Mutations in a Small Protein Binder for Vibrio DNA Polymerase IV

The target is a protein listed as DNA polymerase IV from Vibrio, and the sequence shown may be only one domain of it: MQVERERKSVGVERTFSKNISSFDECWQVIQDKLYPELKQRLAKTGREITKQGIKVKFADFQTTTIECGSKQLEQVAFHSLLEQVLTRQQGREIRLLGLNVMLQSEAVAKQLSLLDNTTSS

The binder is a single chain of 90 residues, and the starting design reads: MRVFLKRKYGGYSVEGDFTFKGNIAEGYFLFDGEDEYDLHIEVEAKSMDEAFEDLIENLKDFVKENKFSKKEKKALRKFIKEFKKKYKNA

Here is the predicted structure of the unmutated complex.
Amino acid sequence: MQVERERKSVGVERTFSKNISSFDECWQVIQDKLYPELKQRLAKTGREITKQGIKVKFADFQTTTIECGSKQLEQVAFHSLLEQVLTRQQGREIRLLGLNVMLQSEAVAKQLSLLDNTTSS
Amino acid sequence: MRVFLKRKYGGYSVEGDFTFKGNIAEGYFLFDGEDEYDLHIEVEAKSMDEAFEDLIENLKDFVKENKFSKKEKKALRKFIKEFKKKYKNA
């Protein structure tokens, strides 16, 4: 029996009553709100991550995302991702900003089972 | 004000919690489908109705943006409908 329930994601996002637009405005929200909340929620899982990502929804409701591989949750990685994602801004205001992580798969136990299994079924 | 709903749909579980205080709504959603998903949404709005509608829109986008199976999408969409009904009756 193979049940693929090994993947989990954790996301936090904020929709603004007044759209924001500058890098500094976005970075302030990440530092003060999104990153601390994401860090707290990730810590509850006790799991490692494989990716960090940013989501932006612009005032015209177009959504864009950007990700990088990451072994640990790092605030500085979001600074770099924010620089990259805002190259897609095209003068638009920002309605929503979000952060996410992808969690490490629990496939390690399956790999150990495959390495030393003298009881095939 | 708080709206809470937890439901099972064909072996999947969806839980949602909406609160509104001041000008901030918070939504906390747990989905146990083929995989597990945690989503925390904050919405700034002048009114609770505006915040709830924005939160629902964000949930609908979450359903579109992820690679959910047809069965998972059906469960999430049914949850959203029931969550909206729960809000209206609160």
């Amino acid at each position: 029996m193979q049940v693929e329930r090994e993947r989990k994601s954790v996301g936090v996002e904020r929709t603004f009553s007044k759209n924001i637009s500058s890098f500094d405005e976005c970075w302030q929200v990440i530092q003060d709100k999104l990153y601390p909340e994401l860090k707290q929620r990730l810590a509850k899982t006790g799991r490692e991550i494989t990716k960090q990502g940013i989501k932006v929804k612009f005032a015209d409701f177009q959504t864009t995302t950007i990700e990088c591989g990451s072994k640990q949750l790092e605030q500085v990685a979001f600074h770099s991702l924010l620089e990259q994602v805002l190259t897609r801004q095209q003068g638009r205001e920002i309605r929503l900003l979000g952060l996410n992580v992808m969690l490490q798969s629990e496939a390690v136990a399956k790999q150990l089972s495959l390495l030393d299994n003298t009881t095939s079924s | 004000m708080r709206v809470f709903l937890k439901r099972k749909y064909g072996g999947y579980s969806v839980e949602g919690d909406f609160t509104f205080k001041g000008n901030i709504a918070e939504g906390y959603f747990l989905f146990d489908g083929e995989d597990e998903y945690d989503l925390h949404i904050e919405v700034e709005a002048k009114s609770m109705d505006e915040a709830f509608e924005d939160l629902i829109e964000n949930l609908k986008d979450f359903v579109k943006e992820n690679k959910f199976s047809k069965k998972e999408k059906k469960a999430l969409r049914k949850f959203i409908k029931e969550f909206k009904k729960k809000y209206k009756n609160a």

Every structure and every binding outcome below is computed, not measured, so whether any of these designs really binds is unknown.

The site centres on a target strand running from about Lys8 to Phe16, with Arg5, Glu6 and Arg7 leading into it. It is rich in positive charge: Arg5, Arg7, Lys8 and Arg14 lie along this stretch, Arg41 on a neighbouring helix, and Lys55, Lys57 and Arg95 on other strands. Two acids, Glu13 and Glu37, interrupt the pattern. In the starting model the binder lays its fourth strand, residues 36 to 44, along the target strand, and the two backbones hydrogen-bond to each other. Binder Glu42 and Glu44 form salt bridges (contacts between opposite charges) with target Arg14. The binder's first helix adds Asp54 to Arg95, Asp61 to Lys57 and Glu65 to Lys55.

Each candidate below changes the working design, which at first is the starting design. A candidate predicted to bind better becomes the new working design; any other is set aside.

If Y37G were adopted, would it be worth keeping for binding purposes? No; binding is predicted to decline greatly, and the working design stays as it is. Tyr37 sits on the binder's fourth strand and only grazes target Ser9, and Gly37 does much the same. The contacts therefore explain little of so large a loss. Glycine is flexible and has no side chain, so the damage may lie in the binder's own strand.

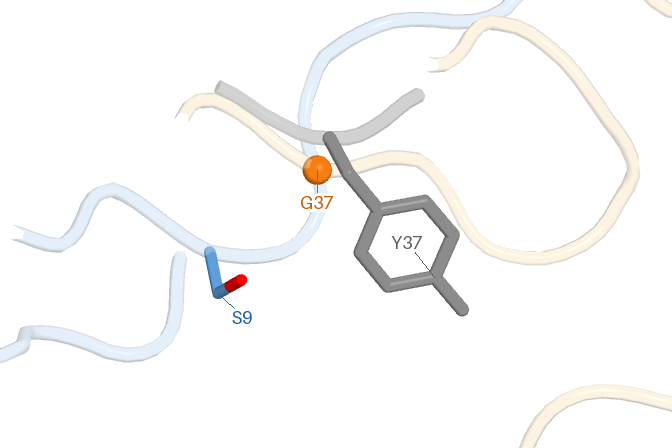
Y37G in close-up, with the old side chain gray, the new one orange and target residue Ser9 blue. Dashes in these pictures mark polar contacts in a single prediction; only those that persist from model to model count as bonds in the text.

Is the D61N variant a weaker or stronger partner for the target? Weaker, by prediction, so Asp61 is kept. This residue lies on the binder's first helix, where its negative charge forms a salt bridge with target Lys57. Asparagine is nearly the same size but neutral, and it makes only slight contact with that lysine. The likely reason for the decline is the lost charge pairing.

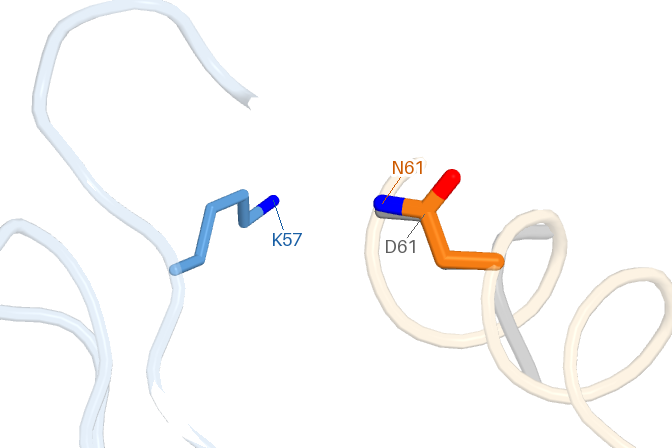
D61N in close-up, with target residue Lys57.

Does E36K weaken or strengthen the grip of this binder on the target? It weakens it greatly in the prediction, and the mutation is not carried forward. Glu36, at the start of the fourth strand, rests against target Lys8. Lys36 instead lies against Arg7, while its backbone hydrogen-bonds with Glu6 and Lys8. More backbone pairing does not rescue the candidate, probably because a positive side chain now faces a positive stretch of the target.

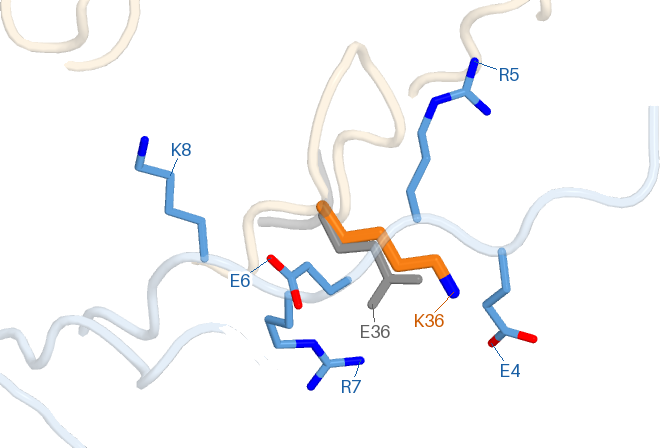
E36K in close-up, with target residues Glu4, Arg5, Glu6, Arg7 and Lys8.

Characterise the binding outcome of E34F. Badly impaired binding is predicted, and Glu34 stays. It sits in the loop before the fourth strand, making slight contact with target Arg5; Phe34 keeps no lasting contact with the target. Giving up an acid near an arginine for a large, greasy ring is a plausible part of the cause, but so faint an original contact cannot account for the whole loss.

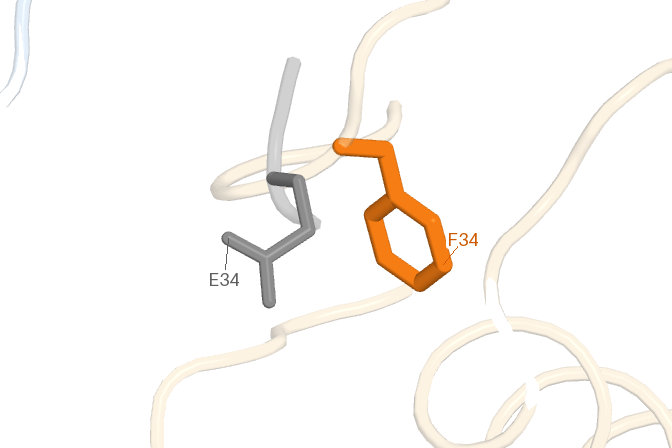
E34F in close-up, with the old binder laid onto the new pose and no target residue near enough to be drawn.

Would D38E, if adopted, be worth keeping for binding purposes? Yes; binding is predicted to improve, and E38 becomes part of the working design. Asp38, on the fourth strand, pairs through its backbone with target Ser9 and Gly11 and touches Val10. Glu38 keeps all of this and adds a salt bridge with Arg7. Elsewhere, Tyr28 leaves Arg41 and His40 loses its contacts with Glu37. The gain probably comes from the longer side chain, which carries the same charge as far as the arginine.

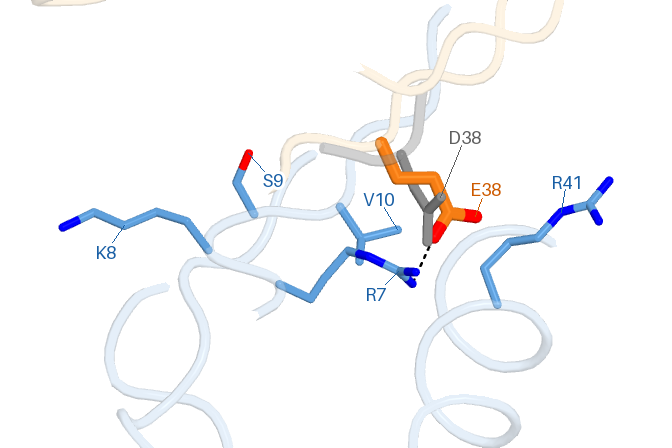
D38E in close-up, with target residues Arg7, Lys8, Ser9, Val10 and Arg41.

Is the E36D variant a weaker or stronger partner for the target? Weaker, the prediction says, so Glu36 remains. In the working design Glu36 now forms a salt bridge with target Arg7, and its backbone pairs with Glu6 and Lys8. Asp36 rests on Lys8 instead, loses the salt bridge and pairs through its backbone with Ser9. The charge is unchanged, so the shorter side chain is the likely handicap.

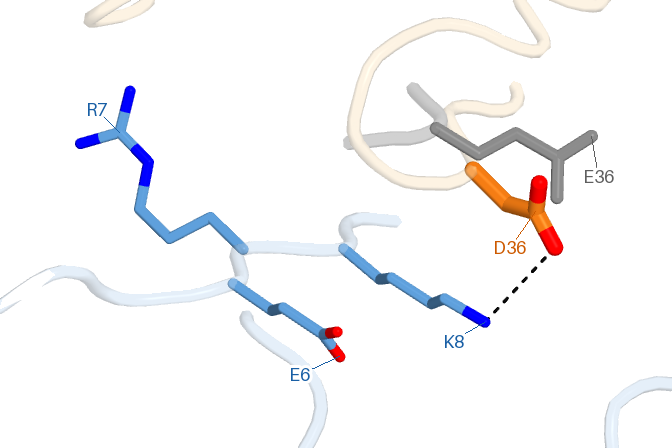
E36D in close-up, with target residues Glu6, Arg7 and Lys8.

Might E44V weaken or strengthen the grip of this binder on the target? It is predicted to weaken it greatly, and Glu44 is retained. At the far end of the fourth strand, Glu44 forms a salt bridge with target Arg14, hydrogen-bonds to Ser17 and lies against Phe16. Val44 keeps backbone pairing and some contact with Ser17, but nothing with Arg14 or Phe16. Valine has neither charge nor hydrogen-bonding groups in its side chain, which probably explains the loss.

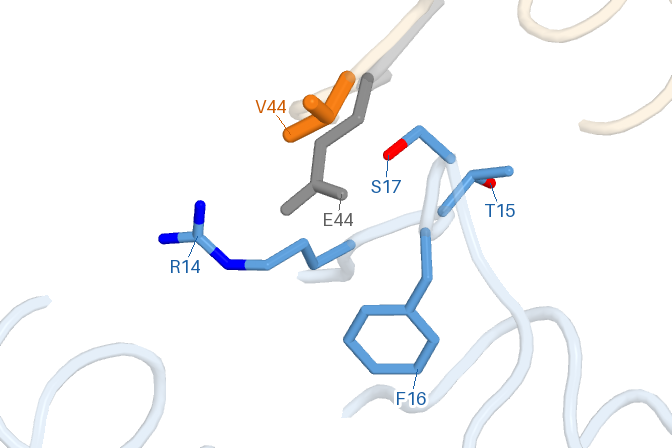
E44V in close-up, with target residues Arg14, Thr15, Phe16 and Ser17.

Characterise the binding outcome of H40Y. Essentially unchanged binding is predicted, so the working design keeps His40. This residue is mid-strand, its backbone paired with target Gly11 and Glu13 and its side chain against Val12 and Arg41. Tyr40 preserves all of that and also touches Glu37. Elsewhere Glu38 gains a salt bridge with Arg41, while Asn58 loses a hydrogen bond to Lys57. The tie may reflect how well either ring fills this spot.

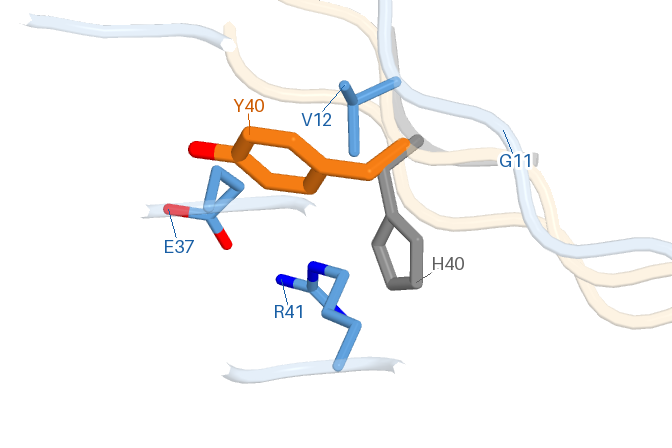
H40Y in close-up, with target residues Gly11, Val12, Glu37 and Arg41.

If D32L were adopted, would it be worth keeping for binding purposes? No; binding is predicted to decline, and Asp32 stays. It lies on the binder's third strand, at the edge of the interface, where it only just meets target Arg5. Leu32 makes no lasting contact at all. Losing a negative charge near an arginine may contribute, though the contact was slight to begin with.

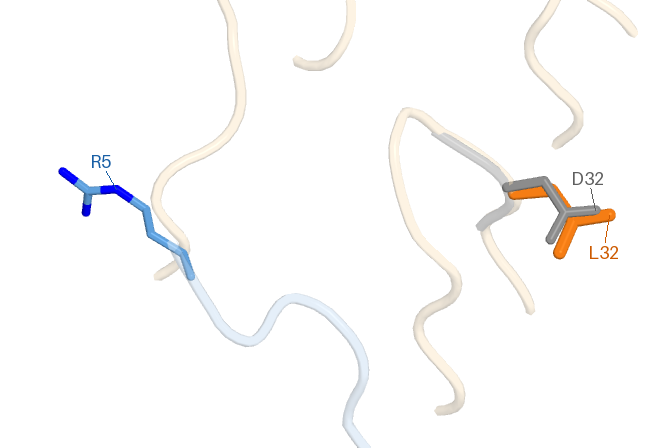
D32L in close-up, with target residue Arg5.

Is the E44H variant a weaker or stronger partner for the target? Much weaker, according to the prediction, and Glu44 is kept again. His44 still lies against target Arg14 and Ser17, and its backbone still pairs with Thr15. What disappears is the salt bridge with Arg14, the hydrogen bonds to Ser17 and the contact with Phe16. Elsewhere, Glu38 turns to a salt bridge with Lys8. Like valine, histidine cannot supply the negative charge that Arg14 attracts, which is the probable reason for the loss.

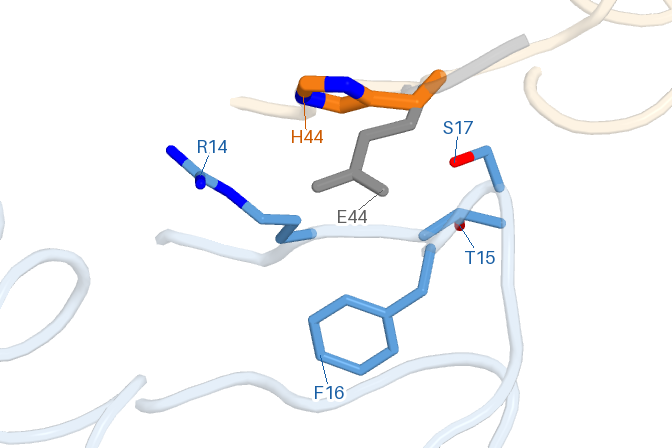
E44H in close-up, with target residues Arg14, Thr15, Phe16 and Ser17.

Does I41K weaken or strengthen the binder's grip on the target? It weakens it greatly, as modelled, and Ile41 stays. On paper the contacts look better: Ile41 merely rests on target Glu13, while Lys41 adds a salt bridge with that acid and a hydrogen bond to Thr15. The only listed loss is His40's contact with Val12. The contacts do not explain this result; perhaps a greasy side chain matters here in a way they do not capture.

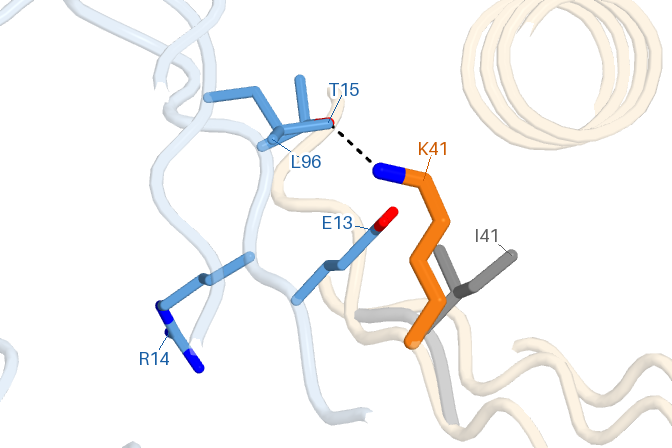
I41K in close-up, with target residues Glu13, Arg14, Thr15 and Leu96.

Characterise the binding outcome of G33Q. Severely impaired binding is predicted, and Gly33 is kept. It lies in the loop before the fourth strand, where its backbone hydrogen-bonds to target Arg5. Gln33 has no lasting contact with the target, and Gly11 of the binder also loses its backbone hydrogen bond to Arg5. Glycine has no side chain, so the bulk of glutamine may be what this tight loop cannot accept.

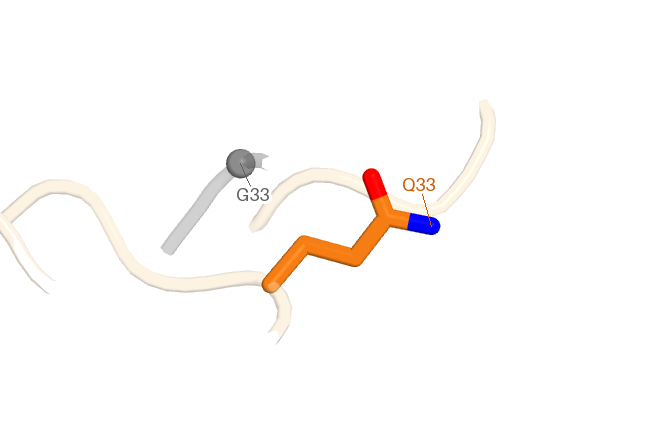
G33Q in close-up, with the old binder laid onto the new pose and no target residue near enough to be drawn.

Would L30I be worth keeping for binding purposes, if adopted? No; binding is predicted to decline, so Leu30 remains. Residue 30 is on the third strand and has no lasting contact with the target in either form. Around it, Glu38 gains a salt bridge with target Arg41 and His40 a hydrogen bond to Glu37, while His40 leaves Val12. These shifts do not account for the decline.

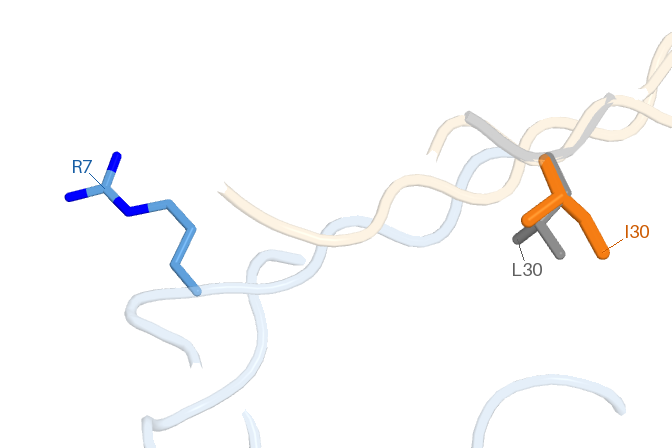
L30I in close-up, with target residue Arg7.

Is the E38Q variant a weaker or stronger partner for the target? Much weaker, it is predicted, and Glu38 stays. Gln38 is almost the same size as glutamate and keeps the backbone pairing with target Ser9 and Gly11. It loses the salt bridge with Arg7 and the contact with Val10. With size so nearly matched, the missing negative charge is the likeliest cause.

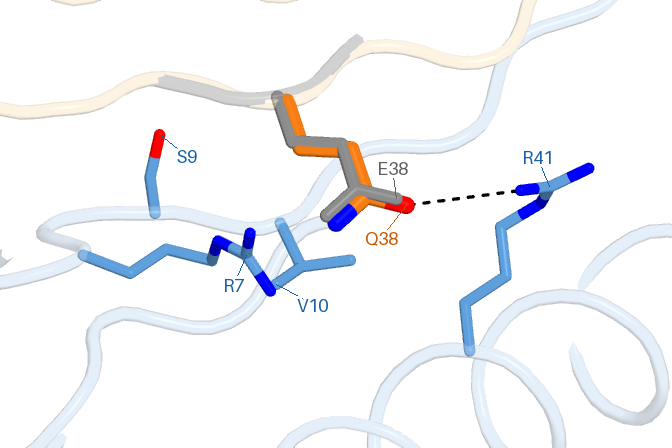
E38Q in close-up, with target residues Arg7, Ser9, Val10 and Arg41.

Could E42M weaken or strengthen the grip of this binder on the target? Neither; the grip is predicted to be about the same, and Glu42 is kept. Its backbone pairs with target Glu13 and Thr15 before and after. Glu42 has a salt bridge with Arg14 but also sits near Glu37, which carries the same charge. Met42 gives up both and simply lies against Arg14. Perhaps the lost attraction and the relieved repulsion roughly cancel.

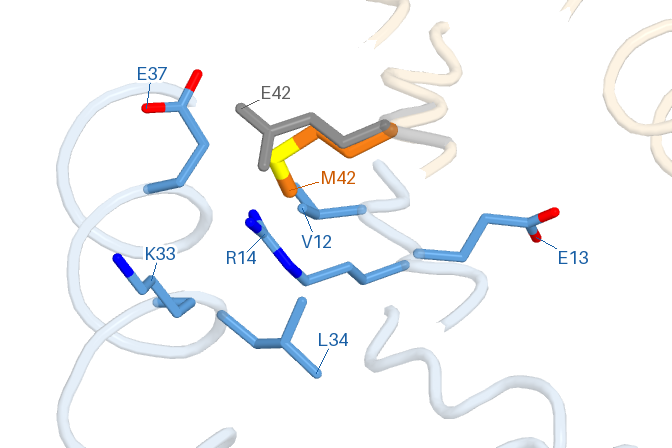
E42M in close-up, with target residues Val12, Glu13, Arg14, Lys33, Leu34 and Glu37.

Characterise the binding outcome of H40K. Nearly unchanged binding is predicted, and the working design keeps His40. Lys40 holds the same backbone pairing and the same contacts with target Val12 and Arg41. It gains a salt bridge with Glu37, but its positive charge also sits close to that of Arg41. The attraction and the repulsion may offset each other.

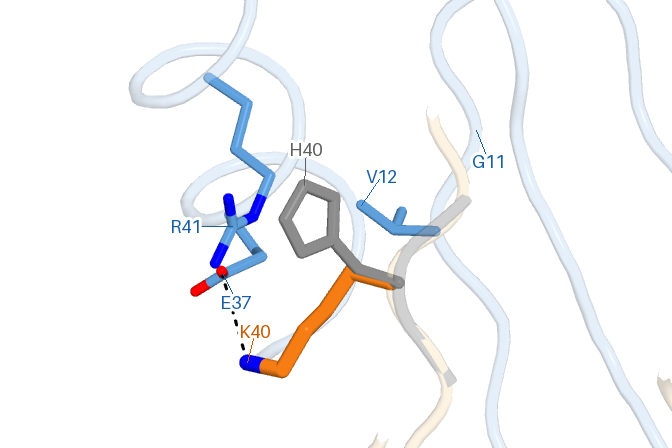
H40K in close-up, with target residues Gly11, Val12, Glu37 and Arg41.

If D54E were adopted, would it be worth keeping for binding purposes? Yes; binding is predicted to improve, and E54 joins E38 in the working design. Asp54, on the first helix, forms a salt bridge with target Arg95. Glu54 keeps that bridge and also rests against Thr15. Asp35 gains a salt bridge with Arg7, while Gly11 and Gly33 lose their backbone hydrogen bonds to Arg5. The extra length of glutamate, at no cost in charge, probably helps it touch both residues.

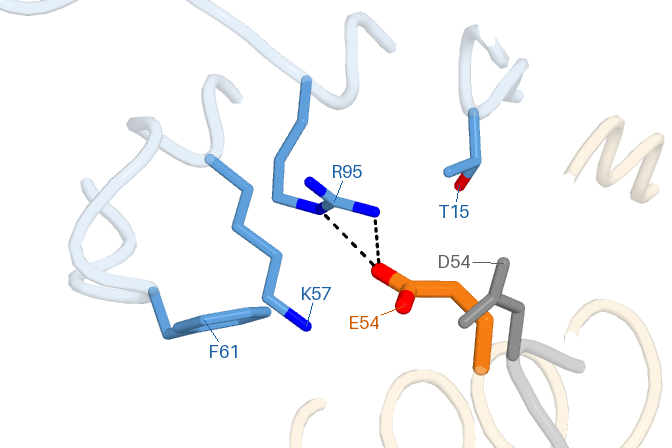
D54E in close-up, with target residues Thr15, Lys57, Phe61 and Arg95.

With E54 in place, is the H40Y variant a weaker or stronger partner for the target? Weaker this time, the prediction says, and His40 stays. As before, Tyr40 keeps the contacts of His40 and adds target Glu37. Glu38 gains a salt bridge with Arg41 and Glu44 one with Arg14, but Asp35 loses its salt bridge with Arg7, and Glu36 its backbone pairing there. Those losses near Arg7 may outweigh the gains, though the contacts do not settle it.

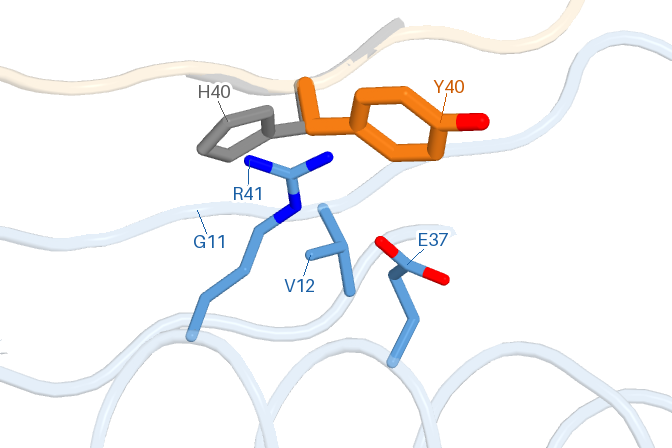
H40Y in close-up, made in the design carrying E54, with target residues Gly11, Val12, Glu37 and Arg41.

The best design overall is therefore the starting design with D38E + D54E, predicted to bind far better than the start: MRVFLKRKYGGYSVEGDFTFKGNIAEGYFLFDGEDEYELHIEVEAKSMDEAFEELIENLKDFVKENKFSKKEKKALRKFIKEFKKKYKNA

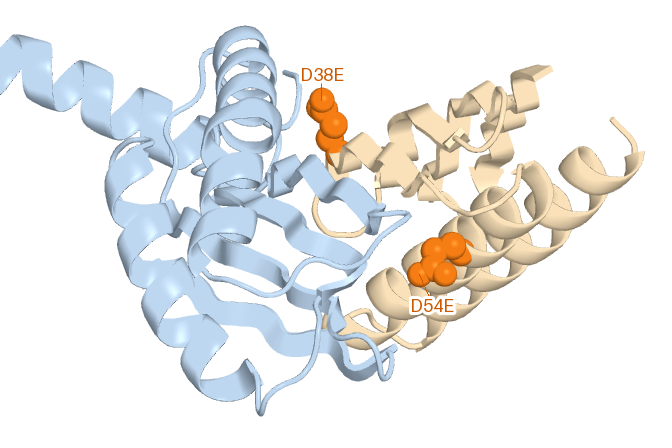
The whole final complex, with the target pale blue, the binder pale orange and the side chains that differ from the start shown as orange spheres.

What does this target want from a binder? The predictions favor a strand that pairs with the target's own strand and carries acids to meet its positive residues. At position 38 glutamate does better than aspartate or glutamine, so both length and charge seem to count. Position 36 also favors glutamate: lysine fares much worse, and aspartate worse. In the final model Glu36 meets Arg5 and Glu38 meets Lys8, so the acids can change partners along this basic stretch.

At position 44 glutamate is favored over valine and histidine, although the final model no longer shows its salt bridge with Arg14; Glu42 holds that arginine instead. Yet position 42 accepts methionine with little change, so not every acid is equally important. On the helix, glutamate suits position 54, reaching Thr15 and Arg95, and aspartate suits position 61, facing Lys57.

Position 40 is more tolerant, but not unconditionally: lysine and tyrosine matched histidine in one design, and tyrosine fell behind once E54 was present. Position 41 favors isoleucine over lysine despite the nearby Glu13. Tyr37, Gly33, Glu34, Asp32 and Leu30 are also best left alone by these predictions, though their direct contacts are slight or absent and the reasons less certain.

What to avoid, then, is positive charge facing Arg5, Arg7 and Lys8, neutral replacements for the acids at 38, 44 and 61, and bulk in the loop at Gly33. A new contact is not proof of a better binder: I41K gained a salt bridge and was still predicted to bind much worse.